# Editing a minibinder against a DNA polymerase V subunit

The target was the autoproteolytic subunit of translesion error-prone DNA polymerase V from Spartinivicinus: MQVIQRYTAKQHASQVTVPLLSSHVAAGFPSPADDYVEADLNLHDFAVKHPAATFFVRAKGESMVEVGIQSGDILVVDRALTPQNGDVVIAALDGELTVKQLQLAKNKAWLIPRNPQFKPIEITEHFDCVIWGVVAHSLHSFR

The starting design was a minibinder of 63 residues: EPLTLQEIKLRAIKRVLDKHGVPFDPDDPLYGIPAAQFFRVAKEDPEIRREYDAAIAEVRREQ

Backbone model:
Amino acid sequence: MQVIQRYTAKQHASQVTVPLLSSHVAAGFPSPADDYVEADLNLHDFAVKHPAATFFVRAKGESMVEVGIQSGDILVVDRALTPQNGDVVIAALDGELTVKQLQLAKNKAWLIPRNPQFKPIEITEHFDCVIWGVVAHSLHSFR
Amino acid sequence: EPLTLQEIKLRAIKRVLDKHGVPFDPDDPLYGIPAAQFFRVAKEDPEIRREYDAAIAEVRREQ
Repeated sequence: MQVIQRYTAKQHASQVTVPLLSSHVAAGFPSPADDYVEADLNLHDFAVKHPAATFFVRAKGESMVEVGIQSGDILVVDRALTPQNGDVVIAALDGELTVKQLQLAKNKAWLIPRNPQFKPIEITEHFDCVIWGVVAHSLHSFR
Repeated sequence: EPLTLQEIKLRAIKRVLDKHGVPFDPDDPLYGIPAAQFFRVAKEDPEIRREYDAAIAEVRREQ
């Protein structure tokens, strides 16, 4: 899965909020729609926990659909997150920015390929790879 | 406290790119773009490959 567009997160996003609705509907007498409002939501503040360390990328390809990422999705990439085993990461490797799944085992790190012909690849000194950041969220547009 | 493998690589990339007058800042949130470009150049250009390998060794000696 390739990165085709890149965006930086703003330090001071808009203060616009939109109601986050509860799925709970109380039994009994009908109630106003305001009874279903759980909170006000600023989507930027929800998705961007570390603005100075966060950027957005647009993904291309279908190799990550098993983790819920589709072609055209906007990925929220957070460089302040410490990579953990099983995380989806953006890696700079082989002259490209790619989306991979990370496997960590103590003092070793591996990139999990989406092609069954290839083994997991250990991130060593001789492998030209750096992890750019952790994919914290994806935004899929149906339109 | 030893540098991580990734820290060693990023410092080595910066050293090579500094010698060639190309800006590279591993603290820039967008550093992944020039890092990917560097790895392609190092794959295709034996002189850059040699400079990078030497920079790796140099960074390891300095920690």

The site lay across several target strands and their neighboring loops. The binder's first helix met target residues from Thr124 to Ile131, and the loop after it reached target Phe55, Arg79 and Trp132. The second helix covered the target's turn around Gly95, and the third faced the acidic target residues Glu125 and Asp128.

Nothing was measured at the bench: every structure and outcome was computed. Each design was made from the best design so far and compared with it.

## The binder's loop and the helices beside it

The first design combined p.Leu30Ala and p.Ile56Leu. In the binder's loop, Leu30 had rested on target Thr8, Phe55 and Trp132, while Ile56, in its third helix, had touched target Glu125. The pair was predicted to stabilize the complex, and both edits were kept. The alanine retained only target Phe55, and the new leucine still met Glu125. Binder Pro29 gained contacts with target Phe55 and Arg79, while binder Ile33 left target Trp132. A smaller side chain may have let the loop settle differently, though neither edit was tested alone.

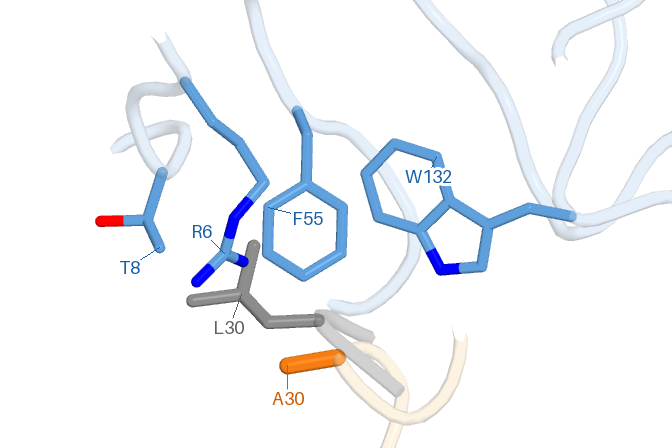
The edit p.Leu30Ala, with the old side chain gray, the new one orange, and target Arg6, Thr8, Phe55 and Trp132 blue. Here and below, any dashes link polar atoms that lie close in one sampled model; only those that persist from model to model count as bonds in the text.

Next door, p.Tyr31Asn replaced a tyrosine that lay against target Arg79 and Trp132 and hydrogen-bonded to the backbone of target Ile131. The prediction was a less stable complex, so the edit was dropped. Asparagine only grazed the arginine and tryptophan, probably lacking both the ring's surface and the reach for that bond.

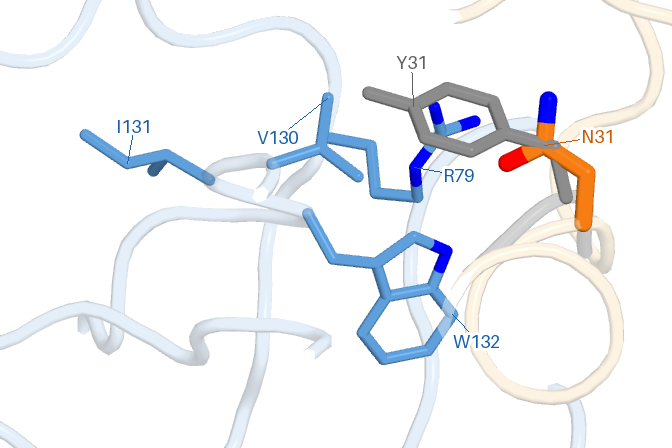
The edit p.Tyr31Asn beside target Arg79, Val130, Ile131 and Trp132.

Then came p.Gln6Phe with p.Phe39Leu. The glutamine, in the first helix, had touched target Val130 and Ile131 and bonded to the latter's backbone. The phenylalanine, in the second, had covered target Asp128, Cys129 and Val130. Predicted to destabilize the complex greatly, the pair was discarded. The binder could not be placed reliably, leaving no new contacts to interpret, although a phenylalanine side chain cannot supply glutamine's hydrogen bond.

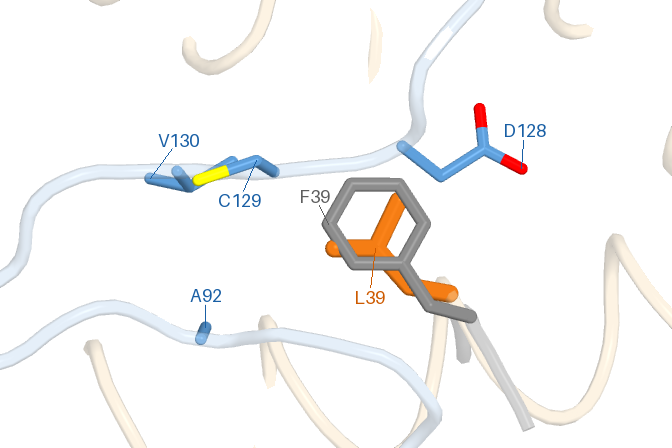
The edit p.Phe39Leu with target Ala92, Asp128, Cys129 and Val130.

The edit p.Ile13Met changed a first-helix residue that had no lasting contact with the target. Predicted stability stayed about the same, and isoleucine remained. Methionine made no regular contact either.

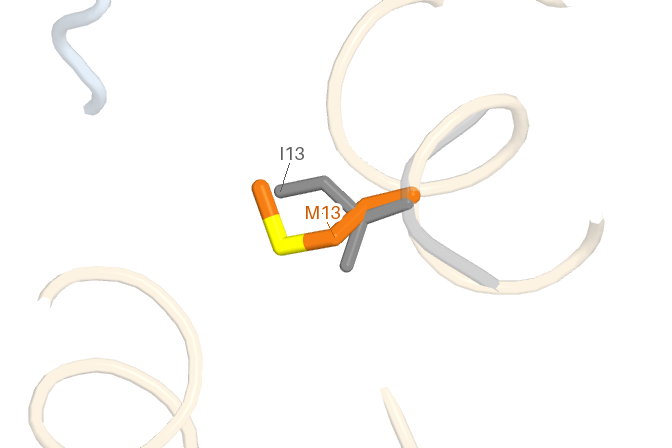
The edit p.Ile13Met, with no target residue near enough to draw.

## The second helix and its neighbors

In the second helix, p.Ile33Met accompanied p.Phe39Tyr. The isoleucine had touched target Arg6 and Leu97, and the phenylalanine target Asp128 through Val130. Together the edits were predicted to stabilize the complex, and this became the best design so far. Methionine kept target Leu97, and tyrosine kept the old ring's partners. Binder Pro29 now packed against target Arg79, and binder Arg40 against target Asp94. The fit may have adjusted locally, but the credit could not be divided.

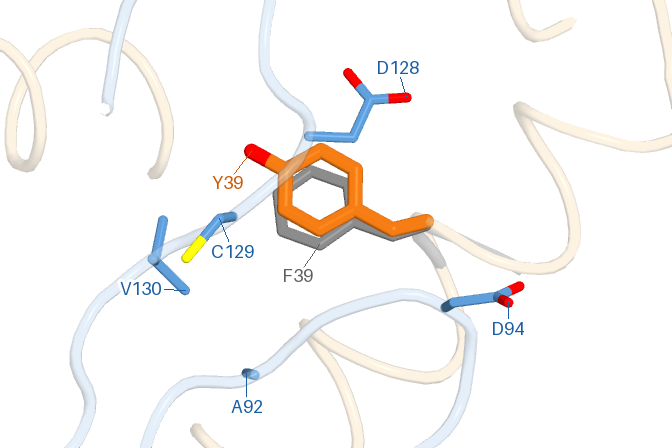
The edit p.Phe39Tyr among target Ala92, Asp94, Asp128, Cys129 and Val130.

The next design joined p.Glu1Ser, at a terminus with no stable target contact, to p.Tyr39Phe, at the ring covering target Asp128 through Val130. The computed complex was stabilized again, and both edits were carried forward. Serine remained free of steady contacts, phenylalanine held the same patch, and binder Pro29 lost its packing against target Arg79. These contacts did not explain the gain, though the hydroxyl appeared dispensable.

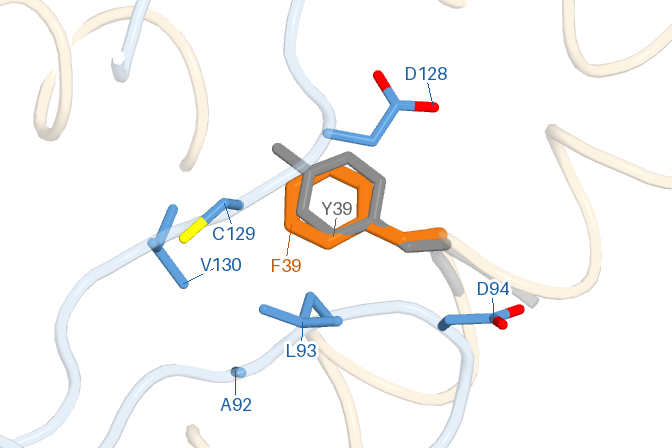
The edit p.Tyr39Phe near target Ala92 through Asp94 and Asp128 through Val130.

Another design paired p.Lys9Ser with p.Pro29Ala. The first-helix lysine had hydrogen-bonded to the backbones of target Thr124, Phe127 and Cys129 while lying along Glu125 and Val130. The loop proline had touched target Phe55 and bonded through its backbone to Arg79 and Trp132. A large predicted destabilization ruled the pair out. Alanine preserved the proline's contacts, but serine merely brushed target Phe127 and Val130. The likelier cause was therefore the loss of lysine, whose long chain can deliver a positive charge to a cluster of backbone carbonyls.

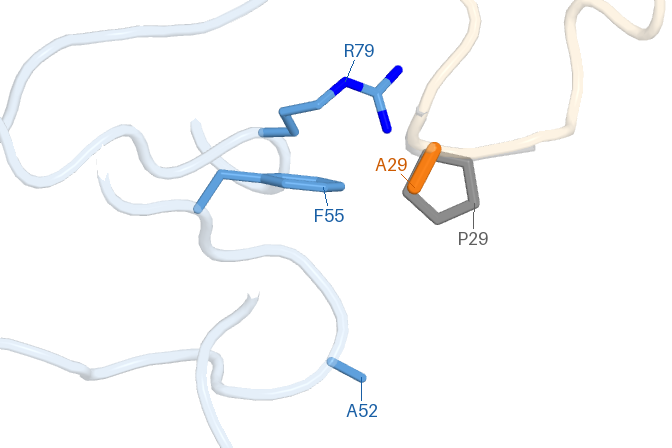
The edit p.Pro29Ala with target Ala52, Phe55 and Arg79.

## Along the target's acidic loop

The edits p.Leu5Val and p.Gln37Leu replaced a first-helix leucine resting on target Thr124 and Glu125 and a second-helix glutamine skimming target Gly95. They were predicted to leave stability essentially unchanged and were not retained. Valine reached only Glu125, which binder Leu56 no longer touched, and the new leucine stayed at the fringe. This edge seemed to tolerate a little less packing.

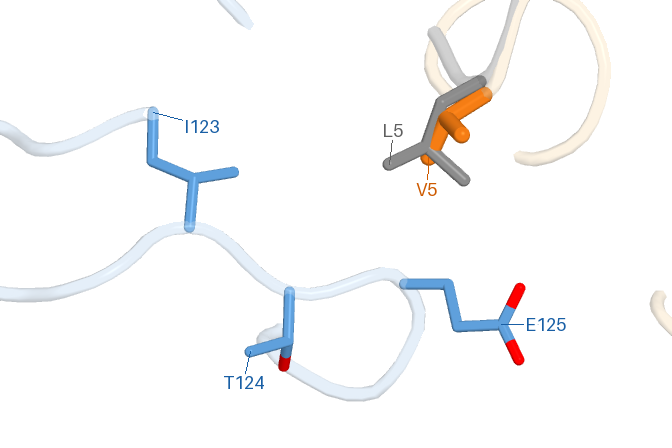
The edit p.Leu5Val beside target Ile123, Thr124 and Glu125.

Next, p.Phe39Leu was combined with p.Arg49Ser. The ring had sat on target Asp128 through Val130, and the third-helix arginine had formed a salt bridge with that same aspartate. This design was predicted to destabilize the complex and was set aside. Leucine kept the ring's partners, but the bridge vanished. Despite some new contacts elsewhere, binder Leu5 left its target partners and binder Lys9 lost its bond to target Thr124. Either the missing charge or the smaller side chain could have loosened the hold on this loop.

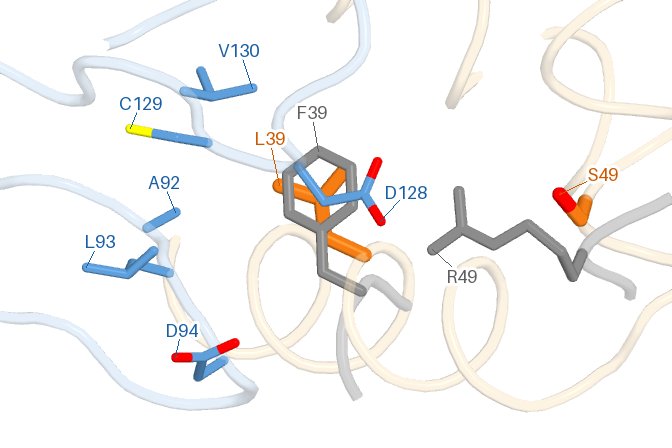
The edits p.Phe39Leu and p.Arg49Ser with target Ala92 through Asp94 and Asp128 through Val130.

On its own, p.Phe39Val changed the same ring over target Asp128 through Val130. The modelled complex was strongly destabilized, so phenylalanine stayed. Valine met target Leu93 and Phe127 instead, binder Lys9 lost contacts with target Phe127 and Val130, and binder Arg49 lost its salt bridge. A short, branched side chain apparently could not fill the space that kept these neighbors aligned.

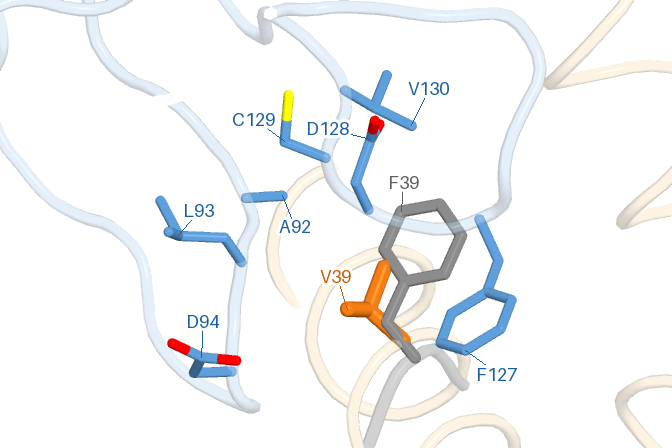
The edit p.Phe39Val near target Ala92 through Asp94 and Phe127 through Val130.

## The strands around target Leu97 and Trp132

The second-helix edits p.Met33Leu and p.Ala35Met changed a methionine lying on target Leu97 and an alanine just reaching target Ala92 and Val130. They were predicted to destabilize the complex severely and were rejected. Leucine made only glancing contacts, while the new methionine pressed on target Val130 and Trp132. Binder Tyr31 lost target Arg79 and its bond to Ile131, suggesting that added bulk may have displaced the binder's loop.

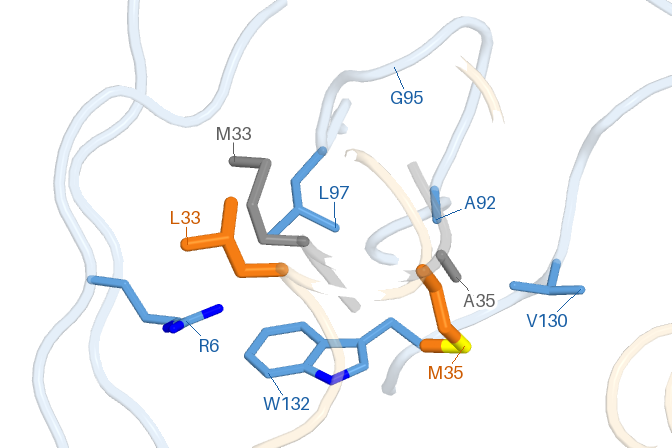
The edits p.Ala35Met and p.Met33Leu among target Arg6, Ala92, Leu97, Val130 and Trp132.

That methionine on target Leu97 changed again in p.Met33Phe, alongside p.Tyr52Asn at a third-helix tyrosine that grazed target Asp128. Predicted stability fell, and neither edit was kept. The new ring reached target Arg6, Leu97 and Trp132, asparagine remained marginal, and binder Leu56 left target Glu125. The ring's wider contact did not secure a better result, though either edit could have been responsible.

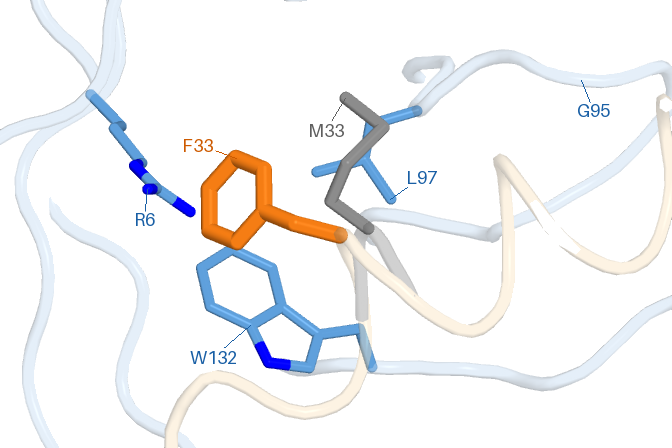
The edit p.Met33Phe with target Arg6, Gly95, Leu97 and Trp132.

With p.Gln6Arg, only the glutamine touching target Val130 and bonding to the Ile131 backbone changed. The result was a large predicted destabilization, and glutamine was retained. No dependable placement of the binder emerged, as had happened with phenylalanine here. The position probably required glutamine's size and hydrogen-bonding geometry.

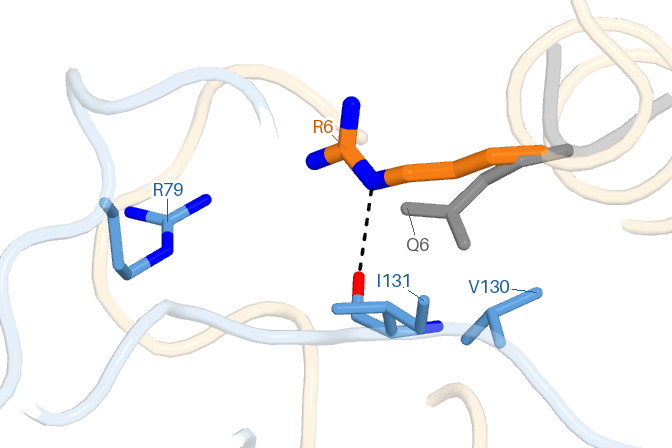
The edit p.Gln6Arg beside target Arg79, Val130 and Ile131.

A helical turn along, p.Leu10Ile altered a leucine resting on target Val130. It was predicted to destabilize the complex and went no further. Isoleucine still touched that valine, but binder Tyr31 lost its bond to target Ile131. Branching nearer the backbone may have disturbed the surrounding packing.

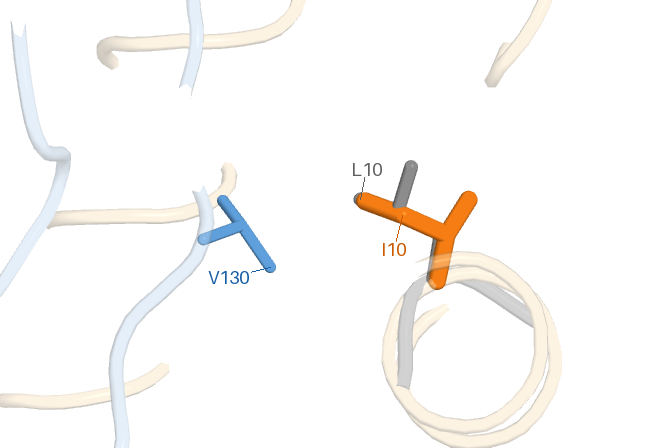
The edit p.Leu10Ile next to target Val130.

## The charged rim and the turn at target Gly95

The following design combined p.Gln37Leu, at the glutamine skimming target Gly95, with p.Arg49Trp, at the arginine paired with target Asp128. The complex was predicted to be far less stable, and the pair was dropped. Leucine remained peripheral, while tryptophan lay against target His126 with no salt bridge. Since p.Gln37Leu had appeared in a neutral design, the arginine replacement was the stronger suspect.

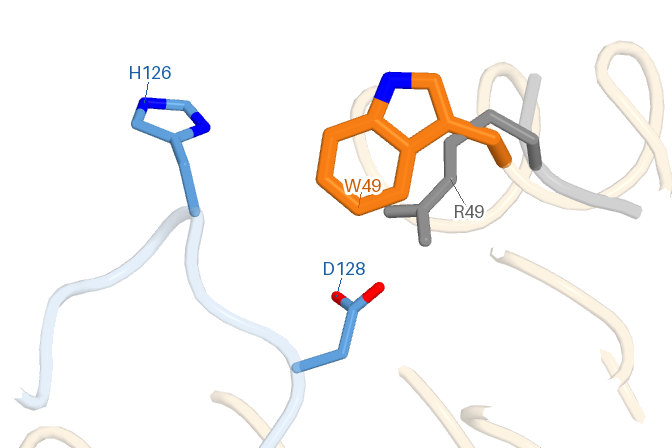
The edit p.Arg49Trp with target His126 and Asp128.

Then p.Phe39Leu came with p.Arg40Lys, changing the ring on target Asp128 through Val130 and the adjacent arginine on target Asp94 and Gly95. These edits were predicted to destabilize the complex sharply and were discarded. Lysine kept the arginine's partners, but leucine missed target Val130 and binder Leu56 left target Glu125. Every design lacking an aromatic ring at binder position 39 had fared worse, suggesting that its broad surface mattered.

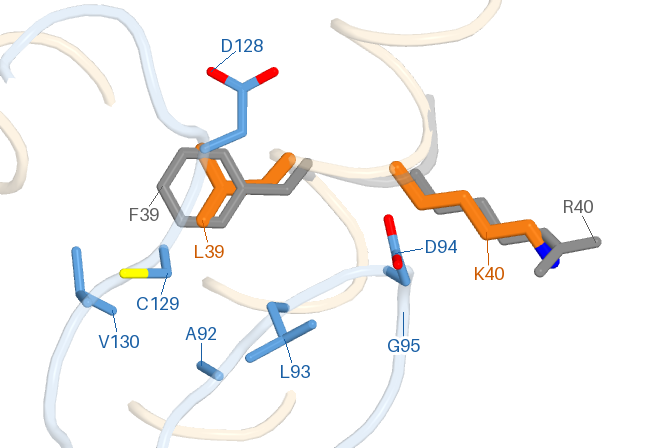
The edits p.Phe39Leu and p.Arg40Lys near target Ala92 through Gly95 and Asp128 through Val130.

The pair p.Leu5Ile and p.Gly32Gln changed the leucine on target Thr124 and Glu125 and a second-helix glycine lightly touching target Ala92, Leu97 and Trp132. Computed stability dropped steeply, so both were left behind. The binder's position was too uncertain to read contacts from. Glutamine may have lacked room where glycine had fitted, but the edits were not separated.

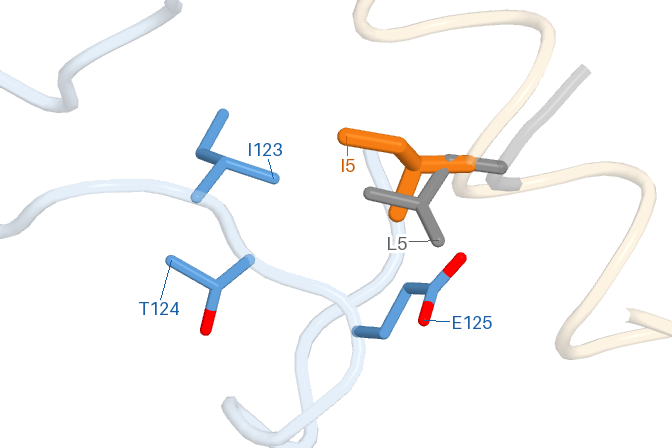
The edit p.Leu5Ile beside target Ile123, Thr124 and Glu125.

The edit p.Ile13Met returned, now with binder Ser1 and Met33 present, and the isoleucine still lacked a steady target partner. This time it was predicted to stabilize the complex and was kept. Methionine found no lasting partner either, but the binder's loop contacts changed. The backbones of binder Pro26 and Asp27 bonded to target Arg79 in place of Pro29, which gained target Ala53. Binder Ala30 left target Phe55, and binder Tyr31 left Arg79. Any benefit was probably indirect and, given the earlier neutral result, dependent on the surrounding sequence.

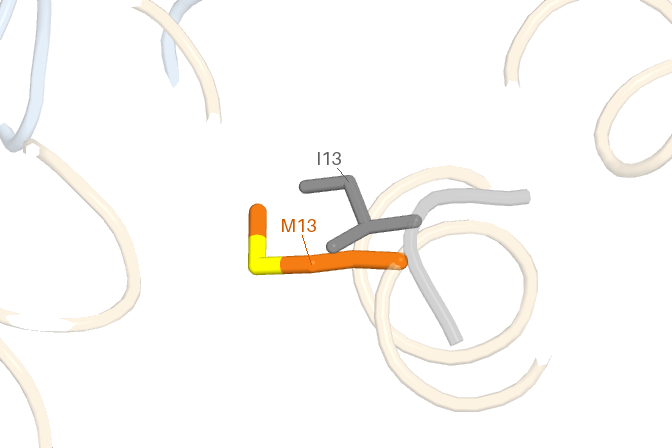
The edit p.Ile13Met, with no target residue within drawing distance.

In p.Pro29Trp with p.Ala36Val, the loop proline had touched target Ala53, Phe55 and Arg79 and bonded through its backbone to Trp132. The second-helix alanine had nestled against target Ala92, Gly95 and Glu96, sharing a backbone hydrogen bond with the glycine. The pair was predicted to destabilize the complex greatly and was rejected. The binder shifted: tryptophan met target Val130 and Trp132, while valine added target Leu97 but lost the hydrogen bond. Extra bulk at either position may have forced the move.

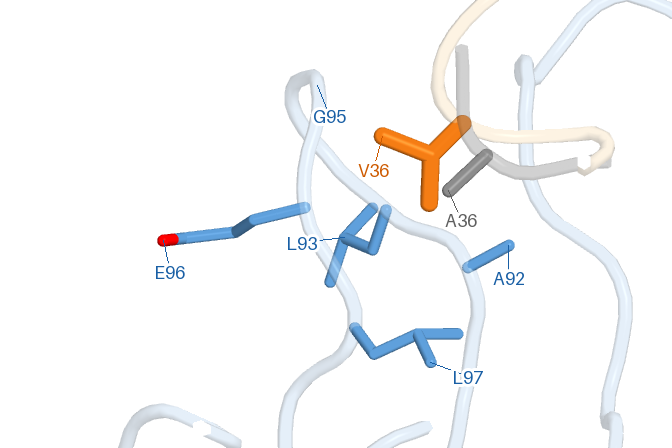
The edit p.Ala36Val among target Ala92, Leu93, Gly95, Glu96 and Leu97.

## The whole interface

The best design overall carried p.Glu1Ser, p.Ile13Met, p.Leu30Ala, p.Ile33Met and p.Ile56Leu. Its interface was modelled with confidence, and its complex was predicted to be far more stable than the starting one.

Its sequence was: SPLTLQEIKLRAMKRVLDKHGVPFDPDDPAYGMPAAQFFRVAKEDPEIRREYDAALAEVRREQ

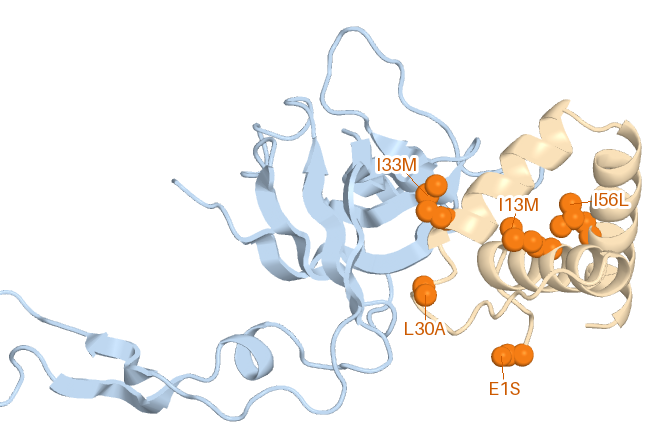
The final complex, with the target pale blue, the binder pale orange, and side chains that differ from the start as orange spheres.

The predictions favored polar side chains that reached the target's backbone: glutamine at binder position 6 for target Ile131, and lysine at 9 for the target loop from Thr124 to Cys129. They also favored leucine at binder position 10 and an aromatic ring at 39 over target Val130, tyrosine at 31 against target Trp132, and arginine at 49 opposite target Asp128. Methionine suited binder positions 13 and 33 in this sequence.

Small residues appeared preferable at binder positions 30, 32, 35 and 36, although that evidence, like the evidence for positions 9, 33 and 49, came from paired edits. The predictions argued against crowding that close-fitting face, shrinking the aromatic side chains, or giving up the backbone hydrogen bonds and salt bridge for more hydrophobic contact.